Refining a minibinder against a KaiB domain-containing protein

The target is a KaiB domain-containing protein from Hyphomicrobiales, and the sequence used here may be just one domain of it.

Target sequence: MMALSNNAEERGCDRHILELYVAGDNLSSRRAIDNLDEIVSRLASRPDDVVVVDVRRDPKAAFSRQIFATPSLVSIRAGRRILIVGDLSDRDAVVERLSL

Starting binder sequence: SSSENTMDEIIKRIRALYAKAVEFMIEHPDDEEKGEKYLKILKKALIKYLGVDPEDLKIFFEQLLKYVKEKREEEKDD

Predicted complex (target, then binder):
């Protein structure tokens, strides 16, 4: 796995991972991605990883994490998971939730 | 705030319904009618309470049913 080579030695520590689940390349998927990009730029601490997961291409990743709707954002930090359902249009509320 | 608690409660209930539906469909492949009933209830809840786009639901459920079928095949070896 070479996608995180600069941070490979710190797996399982205080990493902050954002995973955005989408279903194909439709309007709601595009809105969620654009909103996530702006949200990330407003966080006080940069997440270690930000990935977009398409249920059509990787269904096992979505269903093993019990994603039940798309778009959905999963924030994983220090063993805590936060699920935010929707296209992330209320960006202020999302930034507040992720800043805890 | 009561409105935030209400949304969290809705999400908690939908997550529970989703988990129950998936578990049932994997463990009881012979009762397809009841599995379809769970999915119908889940679809209505997602649209009504979370405003999920029907096109996203269509794609999502197509992939979910494939996943369930694969899990059923894995359990047949037991």
């Amino acid at each position: 796995m070479m996608a995180l080579s600069n941070n490979a030695e710190e797996r399982g520590c205080d990493r902050h991972i954002l995973e955005l689940y989408v279903a194909g390349d439709n309007l709601s998927s595009r809105r969620a991605i654009d909103n996530l990009d702006e949200i990330v730029s407003r966080l006080a601490s940069r997440p270690d990883d930000v990935v977009v997961v398409d249920v059509r291409r990787d269904p096992k990743a979505a269903f093993s994490r019990q994603i039940f709707a798309t778009p959905s954002l999963v924030s994983i930090r220090a063993g805590r998971r936060i699920l935010i359902v929707g296209d992330l249009s209320d960006r202020d509320a999302v930034v507040e939730r992720l800043s805890l | 705030s009561s409105s935030e608690n209400t949304m969290d409660e809705i999400i908690k209930r939908i997550r529970a319904l989703y988990a129950k539906a998936v578990e049932f469909m994997i463990e009881h492949p012979d009762d397809e009618e009841k599995g379809e009933k769970y999915l119908k209830i889940l679809k209505k809840a997602l649209i009504k309470y979370l405003g999920v786009d029907p096109e996203d639901l269509k794609i999502f459920f197509e992939q979910l049913l494939k996943y369930v079928k694969e899990k059923r095949e894995e359990e047949k070896d037991d």

The site centers on a target loop running from Gln66 to Pro71 and the preceding helix, which carries Lys60 and Phe63. The binder is a 78-residue minibinder with three helices. At the start, its Ile11, Ile14, Arg15 and Tyr18 (helix 1) and Leu46 (helix 2) gather around target Phe68. Its Phe60, Gln63, Leu64 and Tyr67 (helix 3) lie against target Phe63, while its Asp56 hydrogen-bonds to target Asn26 and Ser28.

All structures and outcomes described here are model predictions, not experimental results. Each design is built on and compared with the parent sequence, meaning the best binder so far, and its replacements are carried forward only if it improves on that parent. Replacements are always in the binder.

Design 1. With Met7→Gln, Arg15→Glu and Tyr18→Phe, all in helix 1, the predicted interface is likely better than that of the parent sequence. Position 7 has no steady target contact before or after. Glu15 keeps the arginine's packing on target Phe68 and adds a salt bridge to target Arg81, putting an opposite charge where there was a like one. Phe18, lacking the tyrosine hydroxyl, still meets target Phe68 and trades Gln66 for the nonpolar ring of Phe63. Binder Leu50 also gains contact with target Val85. Both the charge pairing and the ring packing are plausible contributors, but their effects cannot be separated. All three replacements enter the parent sequence.

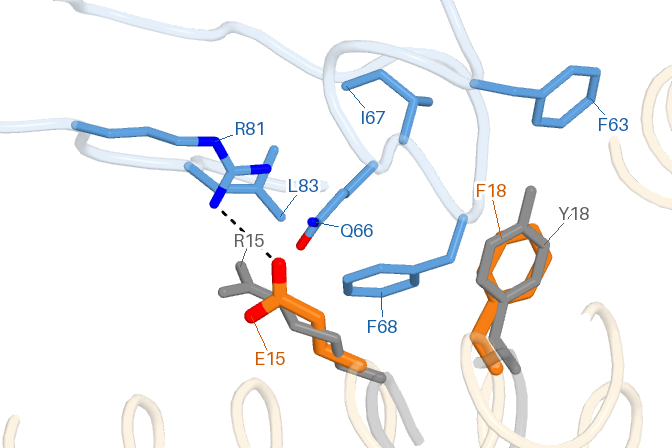
Tyr18→Phe and Arg15→Glu near target Phe63, Phe68 and Arg81, with old side chains in gray, new ones in orange and target residues in blue. Throughout, dashed lines are the polar contacts of just the one model drawn; some don't hold up in repeat predictions, and the text doesn't count them.

Design 2. Versus the parent sequence, Phe18→Met is predicted to bind far worse. The phenylalanine touches both target Phe63 and Phe68, whereas methionine reaches only Phe68, and a new contact between binder Leu50 and target Phe68 does not compensate. A flexible nonpolar chain seems a poor substitute for a flat ring spanning two aromatic neighbors. Phe18 stays.

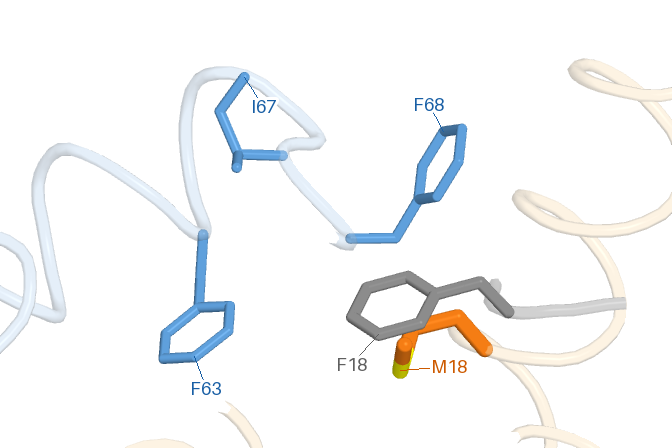
Phe18→Met beside target Phe63, Ile67 and Phe68.

Design 3. The Phe60→His variant, altered in helix 3, is expected to engage the target more strongly than the parent sequence does. Histidine keeps the packing on target Val55, Phe63, Ile67, Phe68 and Ala69, gives up Thr70, and adds hydrogen bonds to the backbone of Ile67 and Ala69. Its ring probably suits this spot because it can pack while also satisfying polar backbone groups, which phenylalanine cannot do. Elsewhere, binder Phe18 gains target Gln66 and Ile67, and binder Ile11 gains target Leu83, while binder Leu46 and Ile59 lose target Ala69 and Ala23, respectively. His60 joins the parent sequence.

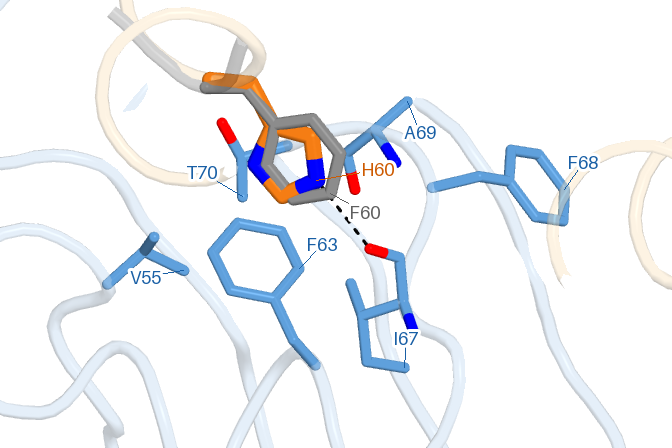
Phe60→His among target Val55, Phe63, Ile67, Phe68, Ala69 and Thr70.

Design 4. The model suggests that Ala19→Val leaves affinity for the target about where it was. This helix 1 alanine only grazes target Gln66, and the larger valine rests against it. Extra nonpolar contact with a polar side chain at the rim of the site appears to be worth little, and the parent sequence keeps Ala19.

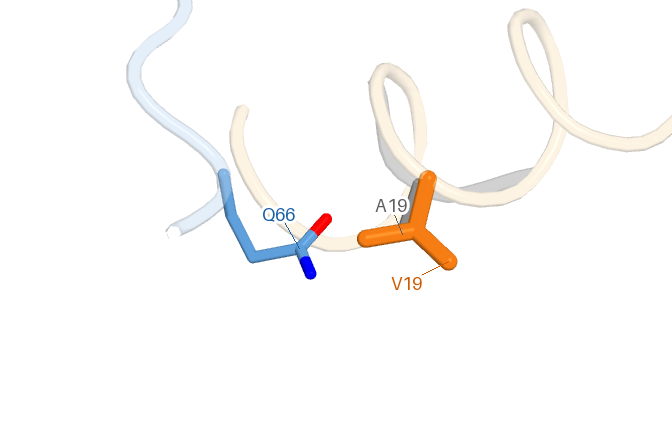
Ala19→Val next to target Gln66.

Design 5. For Ile10→Ala, in helix 1, the predicted interface is likely worse than that of the parent sequence. Neither side chain has a steady target contact, so direct interactions do not explain the result. The neighboring binder Ile11 does lose target Leu83. One possibility is that the bulk of Ile10 supports the binder's fold and helps position the helix. Ile10 is retained.

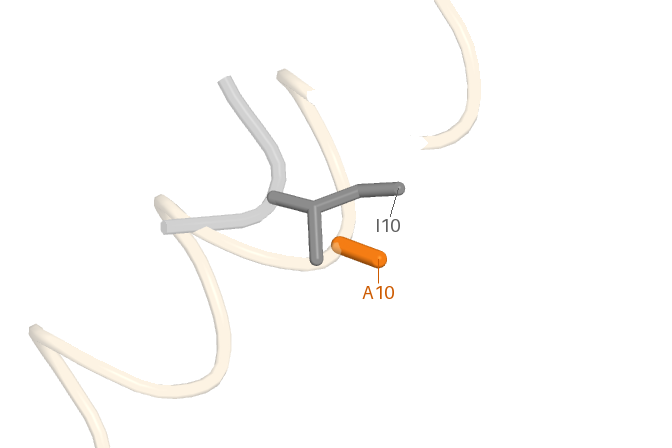
Ile10→Ala, with no target residue close enough to be drawn.

Design 6. Versus the parent sequence, the combination of Glu4→Leu, Ala19→Val and Lys69→Glu is predicted to bind about equally well. Near the start of helix 1, Leu4 lies against target Arg97, which the glutamate hardly reaches. Val19 again meets target Gln66, and position 69 in helix 3 has no lasting target contact with either charge. More packing on peripheral polar residues again seems to offer little, although opposing effects could be hidden in the combination. None of the three is kept.

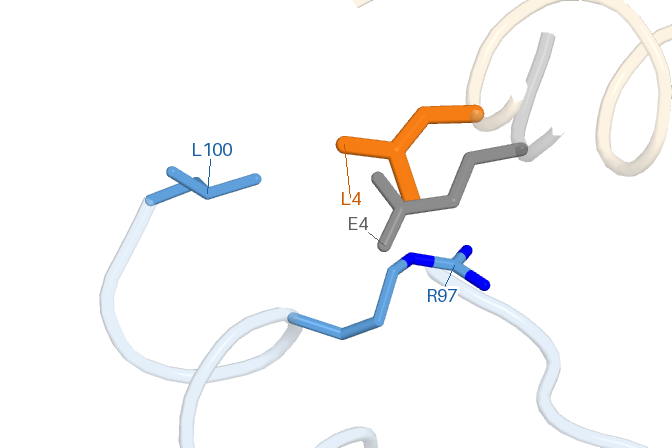
Glu4→Leu near target Arg97 and Leu100.

Design 7. The Tyr67→Leu variant is expected to engage the target far less strongly than the parent sequence does. From helix 3, leucine touches the same target residues as tyrosine: Pro59, Lys60 and Phe63. The losses appear elsewhere, in the salt bridge from binder Asp8 to target Arg97 and the packing of binder Ile11 and Leu50 on target Leu83 and Phe68, though binder Ile59 regains target Ala23. The broad tyrosine ring may cover its patch more fully and so steady the whole binder. Touching the same residues need not mean fitting them equally well. Tyr67 stays.

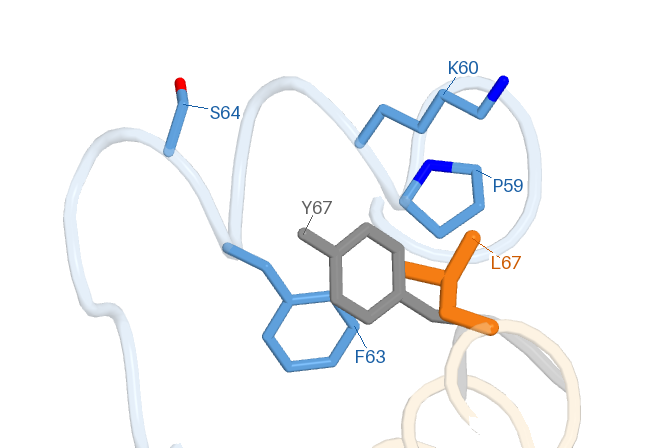
Tyr67→Leu against target Pro59, Lys60, Phe63 and Ser64.

Design 8. The model suggests that Leu64→Trp leaves affinity for the target far lower than before. Both side chains pack from helix 3 onto target Phe63, but with tryptophan present, binder Phe18 loses target Phe63 and Gln66, and binder Ile11 loses target Leu83. Binder Leu46 and Ile59 pick up target Ala69 and Ala23, to no net benefit. The bulky indole probably crowds a space that leucine fits, displacing Phe18. Leu64 is retained.

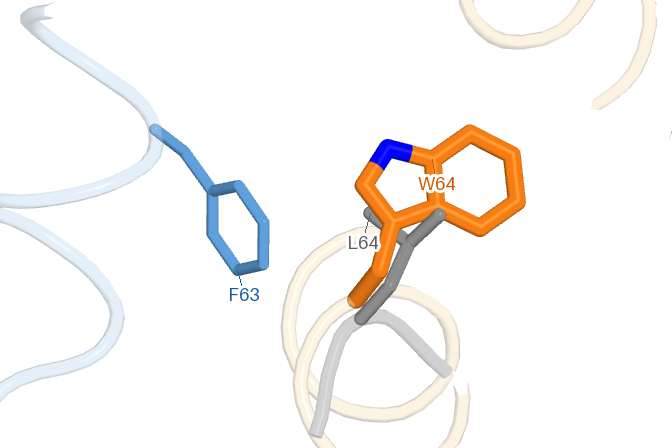
Leu64→Trp beside target Phe63.

Design 9. For Gln63→Ala, in helix 3, the predicted interface is likely about equal to that of the parent sequence. Alanine still touches target Val55 and Phe63 but no longer reaches Arg56. Meanwhile binder Ile59 gains target Ala23, and binder His60 adds a hydrogen bond to the backbone of target Phe68. Either the glutamine's extra length contributes little or these adjustments offset its loss. The parent sequence is unchanged.

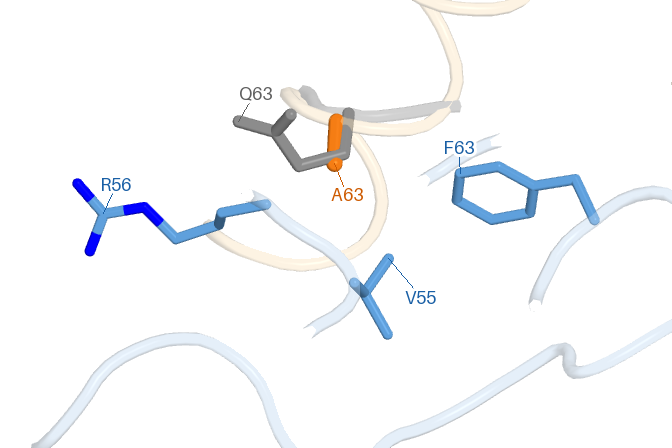
Gln63→Ala near target Val55, Arg56 and Phe63.

Design 10. Versus the parent sequence, Glu74→Lys is predicted to bind about equally well. The glutamate, near the end of helix 3, forms a salt bridge with target Lys60, and the replacement puts a like charge there instead. That would normally be unfavorable, but long, flexible side chains at the edge of an interface can be screened by water, which may explain the tolerance. Glu74 stays.

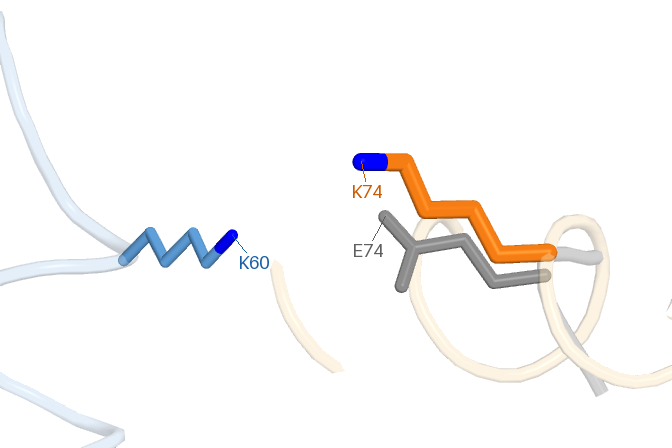
Glu74→Lys close to target Lys60.

Design 11. The variant carrying Leu50→Ile, Ile59→Leu and Tyr67→Leu is expected to engage the target far less strongly than the parent sequence does. In helix 2, Ile50 keeps target Val85 but loses Phe68. In helix 3, Leu59 only brushes target Ala23 and Arg56, where isoleucine packs on Arg56, and Leu67 again keeps the tyrosine's partners. Binder Ile11 also loses target Phe68 and Leu83, and binder His60 loses target Phe63. Since Tyr67→Leu alone causes a large drop, it could account for this one, leaving the other two replacements unresolved. All three are discarded.

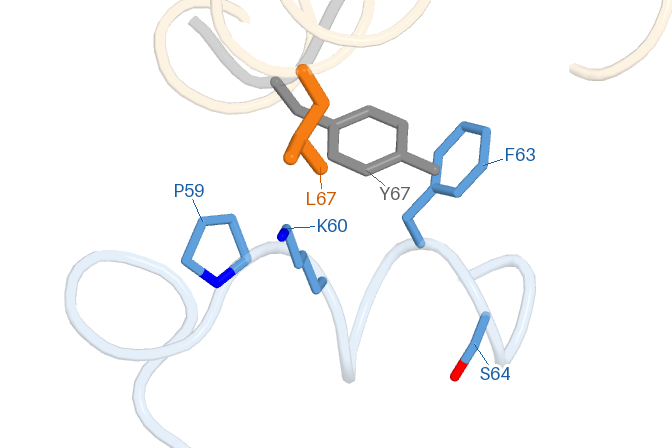
Tyr67→Leu, one of this design's replacements, with target Pro59, Lys60, Phe63 and Ser64.

Design 12. The model suggests that Phe18→Ile leaves affinity for the target far lower than before. In the parent sequence, Phe18 touches target Phe63, Gln66, Ile67 and Phe68. The variant cannot be placed reliably on the target, so its contacts are unknown. Together with the methionine result, this suggests that position 18 needs the shape and reach of an aromatic ring as well as hydrophobicity. Phe18 is retained.

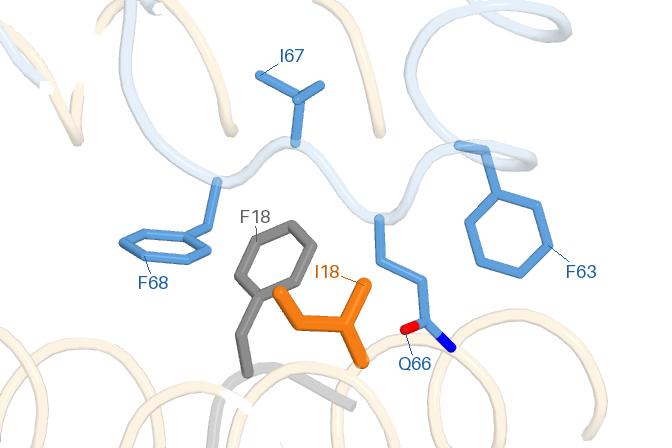
Phe18→Ile with target Phe63, Gln66, Ile67 and Phe68.

Design 13. For Glu74→Gln, the predicted interface is likely about equal to that of the parent sequence. The neutral amide gives up the salt bridge to target Lys60 and forms no stable contact in its place. With negative, positive and neutral side chains faring alike, that bridge appears dispensable. The parent sequence keeps Glu74.

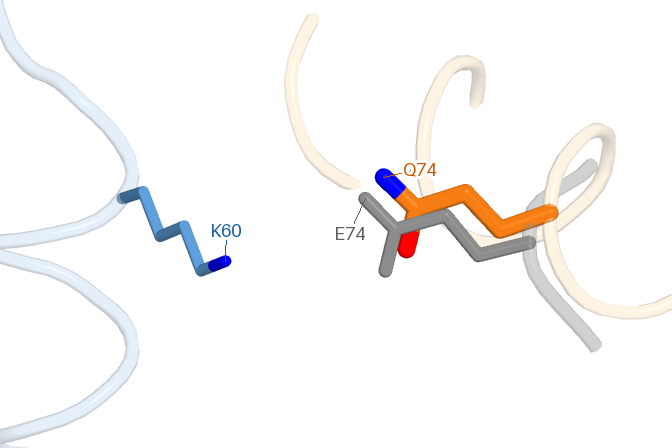
Glu74→Gln near target Lys60.

Design 14. Versus the parent sequence, the combination of Val52→Ala, Phe61→Thr and Glu74→Arg is predicted to bind worse. Shortening Val52, in the loop before helix 3, removes its packing on target Ala69. Thr61 lacks even the phenylalanine's light touch on target Phe68, and Arg74 brings a like charge near target Lys60. The salt bridges from binder Asp8 and Glu15 to target Arg97 and Arg81 disappear, as does binder Ile11's contact with target Leu83, while binder Ile59 gains target Ala23. Because position 74 tolerates lysine, the lost nonpolar bulk at 52 or 61 is the likelier cause, though neither is tested alone. None is carried forward.

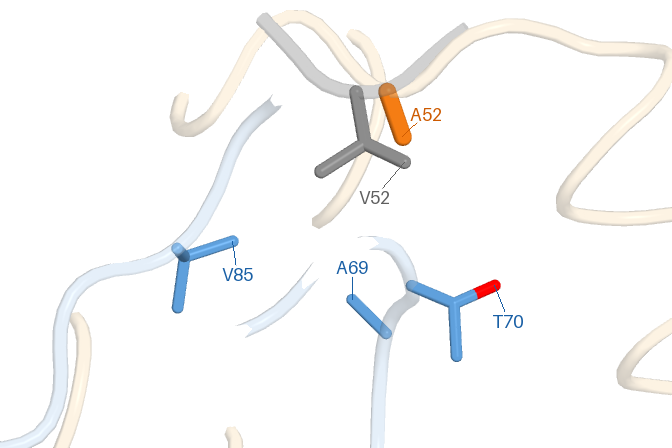
Val52→Ala near target Ala69, Thr70 and Val85.

Design 15. The variant carrying Phe18→Tyr, Leu57→Val and Leu64→Lys is expected to engage the target far less strongly than the parent sequence does. The binder shifts on the target, and Tyr18 keeps only target Phe68 of the phenylalanine's partners. Position 57 in helix 3 stays marginal, skimming target Ala69 and Thr70 instead of Phe68 and Ala69. Lys64 still lies on target Phe63. Binder His60 gains packing and a hydrogen bond with target Thr70, but binder Ile11, Val52 and Asp56 lose target Phe68, Ala69 and Asn26, respectively. Adding a hydroxyl and a charge to a nonpolar cluster may unsettle it, but this design cannot apportion the blame. The parent sequence stands.

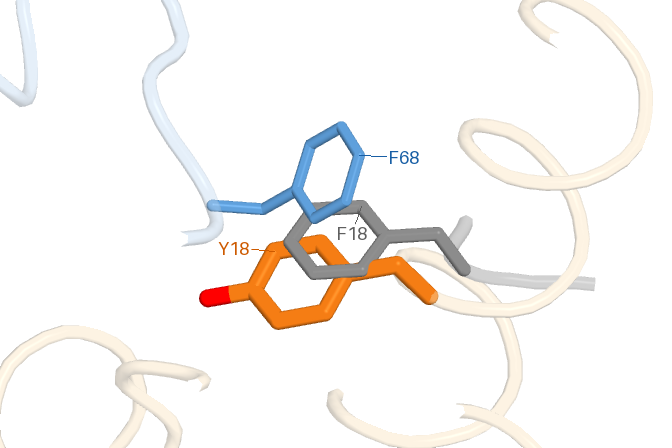
Phe18→Tyr near target Phe68, with the old binder laid onto the new pose.

Design 16. The model suggests that Leu64→Lys on its own leaves affinity for the target far lower than before. Leucine packs on target Phe63, whereas the lysine variant has no dependable modelled arrangement from which to read contacts. Burying a charge beside that ring is probably costly, and this replacement could be enough to explain design 15. Considered alongside tryptophan, it points to a need for a medium-sized nonpolar side chain. Leu64 stays.

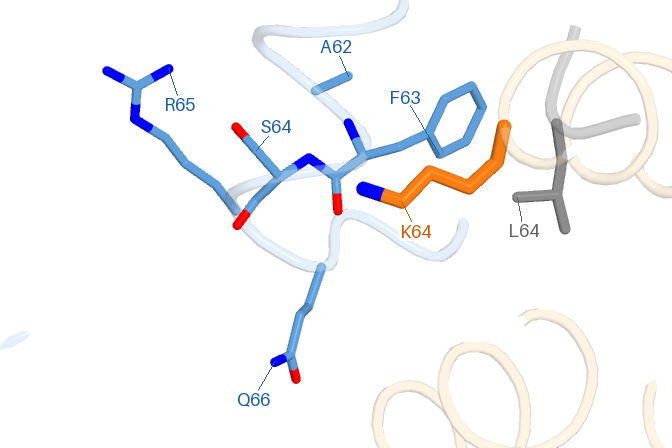
Leu64→Lys near target Phe63 and its neighbors, with the variant laid onto the earlier design's pose.

Design 17. For Ala19→Ile, the predicted interface is likely about equal to that of the parent sequence. Like valine, isoleucine turns a glancing contact with target Gln66 into packing. Binder Ile59 gains target Ala23, while binder Ile11 and Leu50 lose target Leu83 and Phe68. Added bulk at this rim position again brings no net gain, and Ala19 is retained.

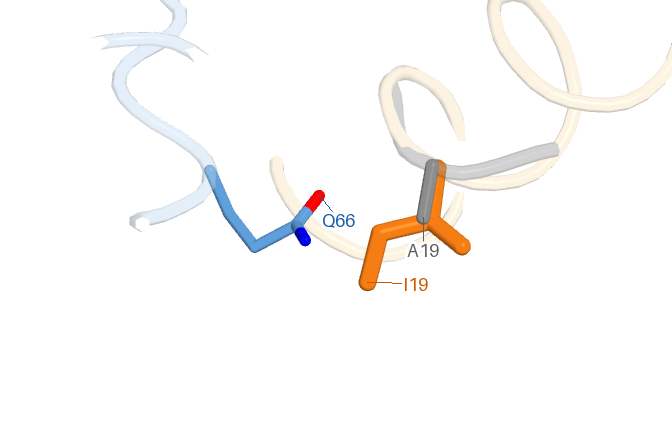
Ala19→Ile next to target Gln66.

The best binder overall is design 3, which carries Met7→Gln, Arg15→Glu, Tyr18→Phe and Phe60→His. It is predicted to bind far better than the starting sequence, and its interface is modelled with confidence.

Final binder sequence: SSSENTQDEIIKRIEALFAKAVEFMIEHPDDEEKGEKYLKILKKALIKYLGVDPEDLKIHFEQLLKYVKEKREEEKDD

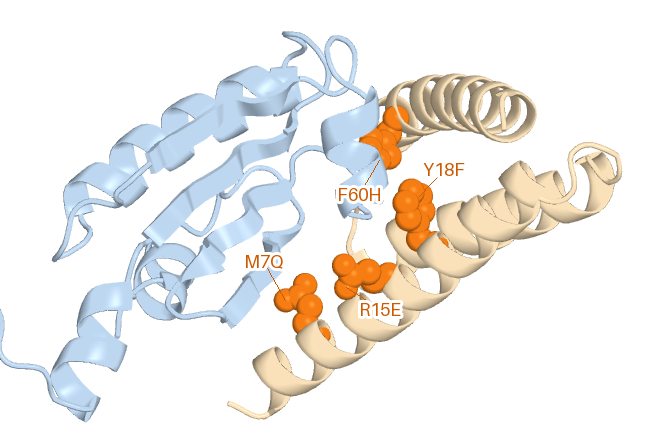
The whole final complex, with the target in pale blue, the binder in pale orange and the side chains that differ from the start as orange spheres.

The predictions favor a binder that fits closely around target Phe63 and Phe68. Four binder positions stand out: a phenylalanine at 18 to span both rings, a histidine at 60 to pack while hydrogen-bonding to the target loop's backbone, a medium-sized nonpolar leucine at 64, and a broad tyrosine ring at 67 over target Pro59, Lys60 and Phe63. Binder Ile11, Ile14, Leu46 and Leu50 complete the nonpolar surround of target Phe68. Glu15 complements target Arg81, although its benefit is seen only alongside other replacements.

The predictions disfavor swapping the rings at binder positions 18 and 67 for aliphatic chains, putting great bulk or a positive charge at 64, and trimming Ile10, even though it has no steady target contact. Shrinking Val52 and Phe61 together also looks risky. Binder positions 19, 63 and 74 accept the replacements tried singly without gain, so on this target the fit of the central side chains appears to matter much more than extra packing or charge pairing at the rim.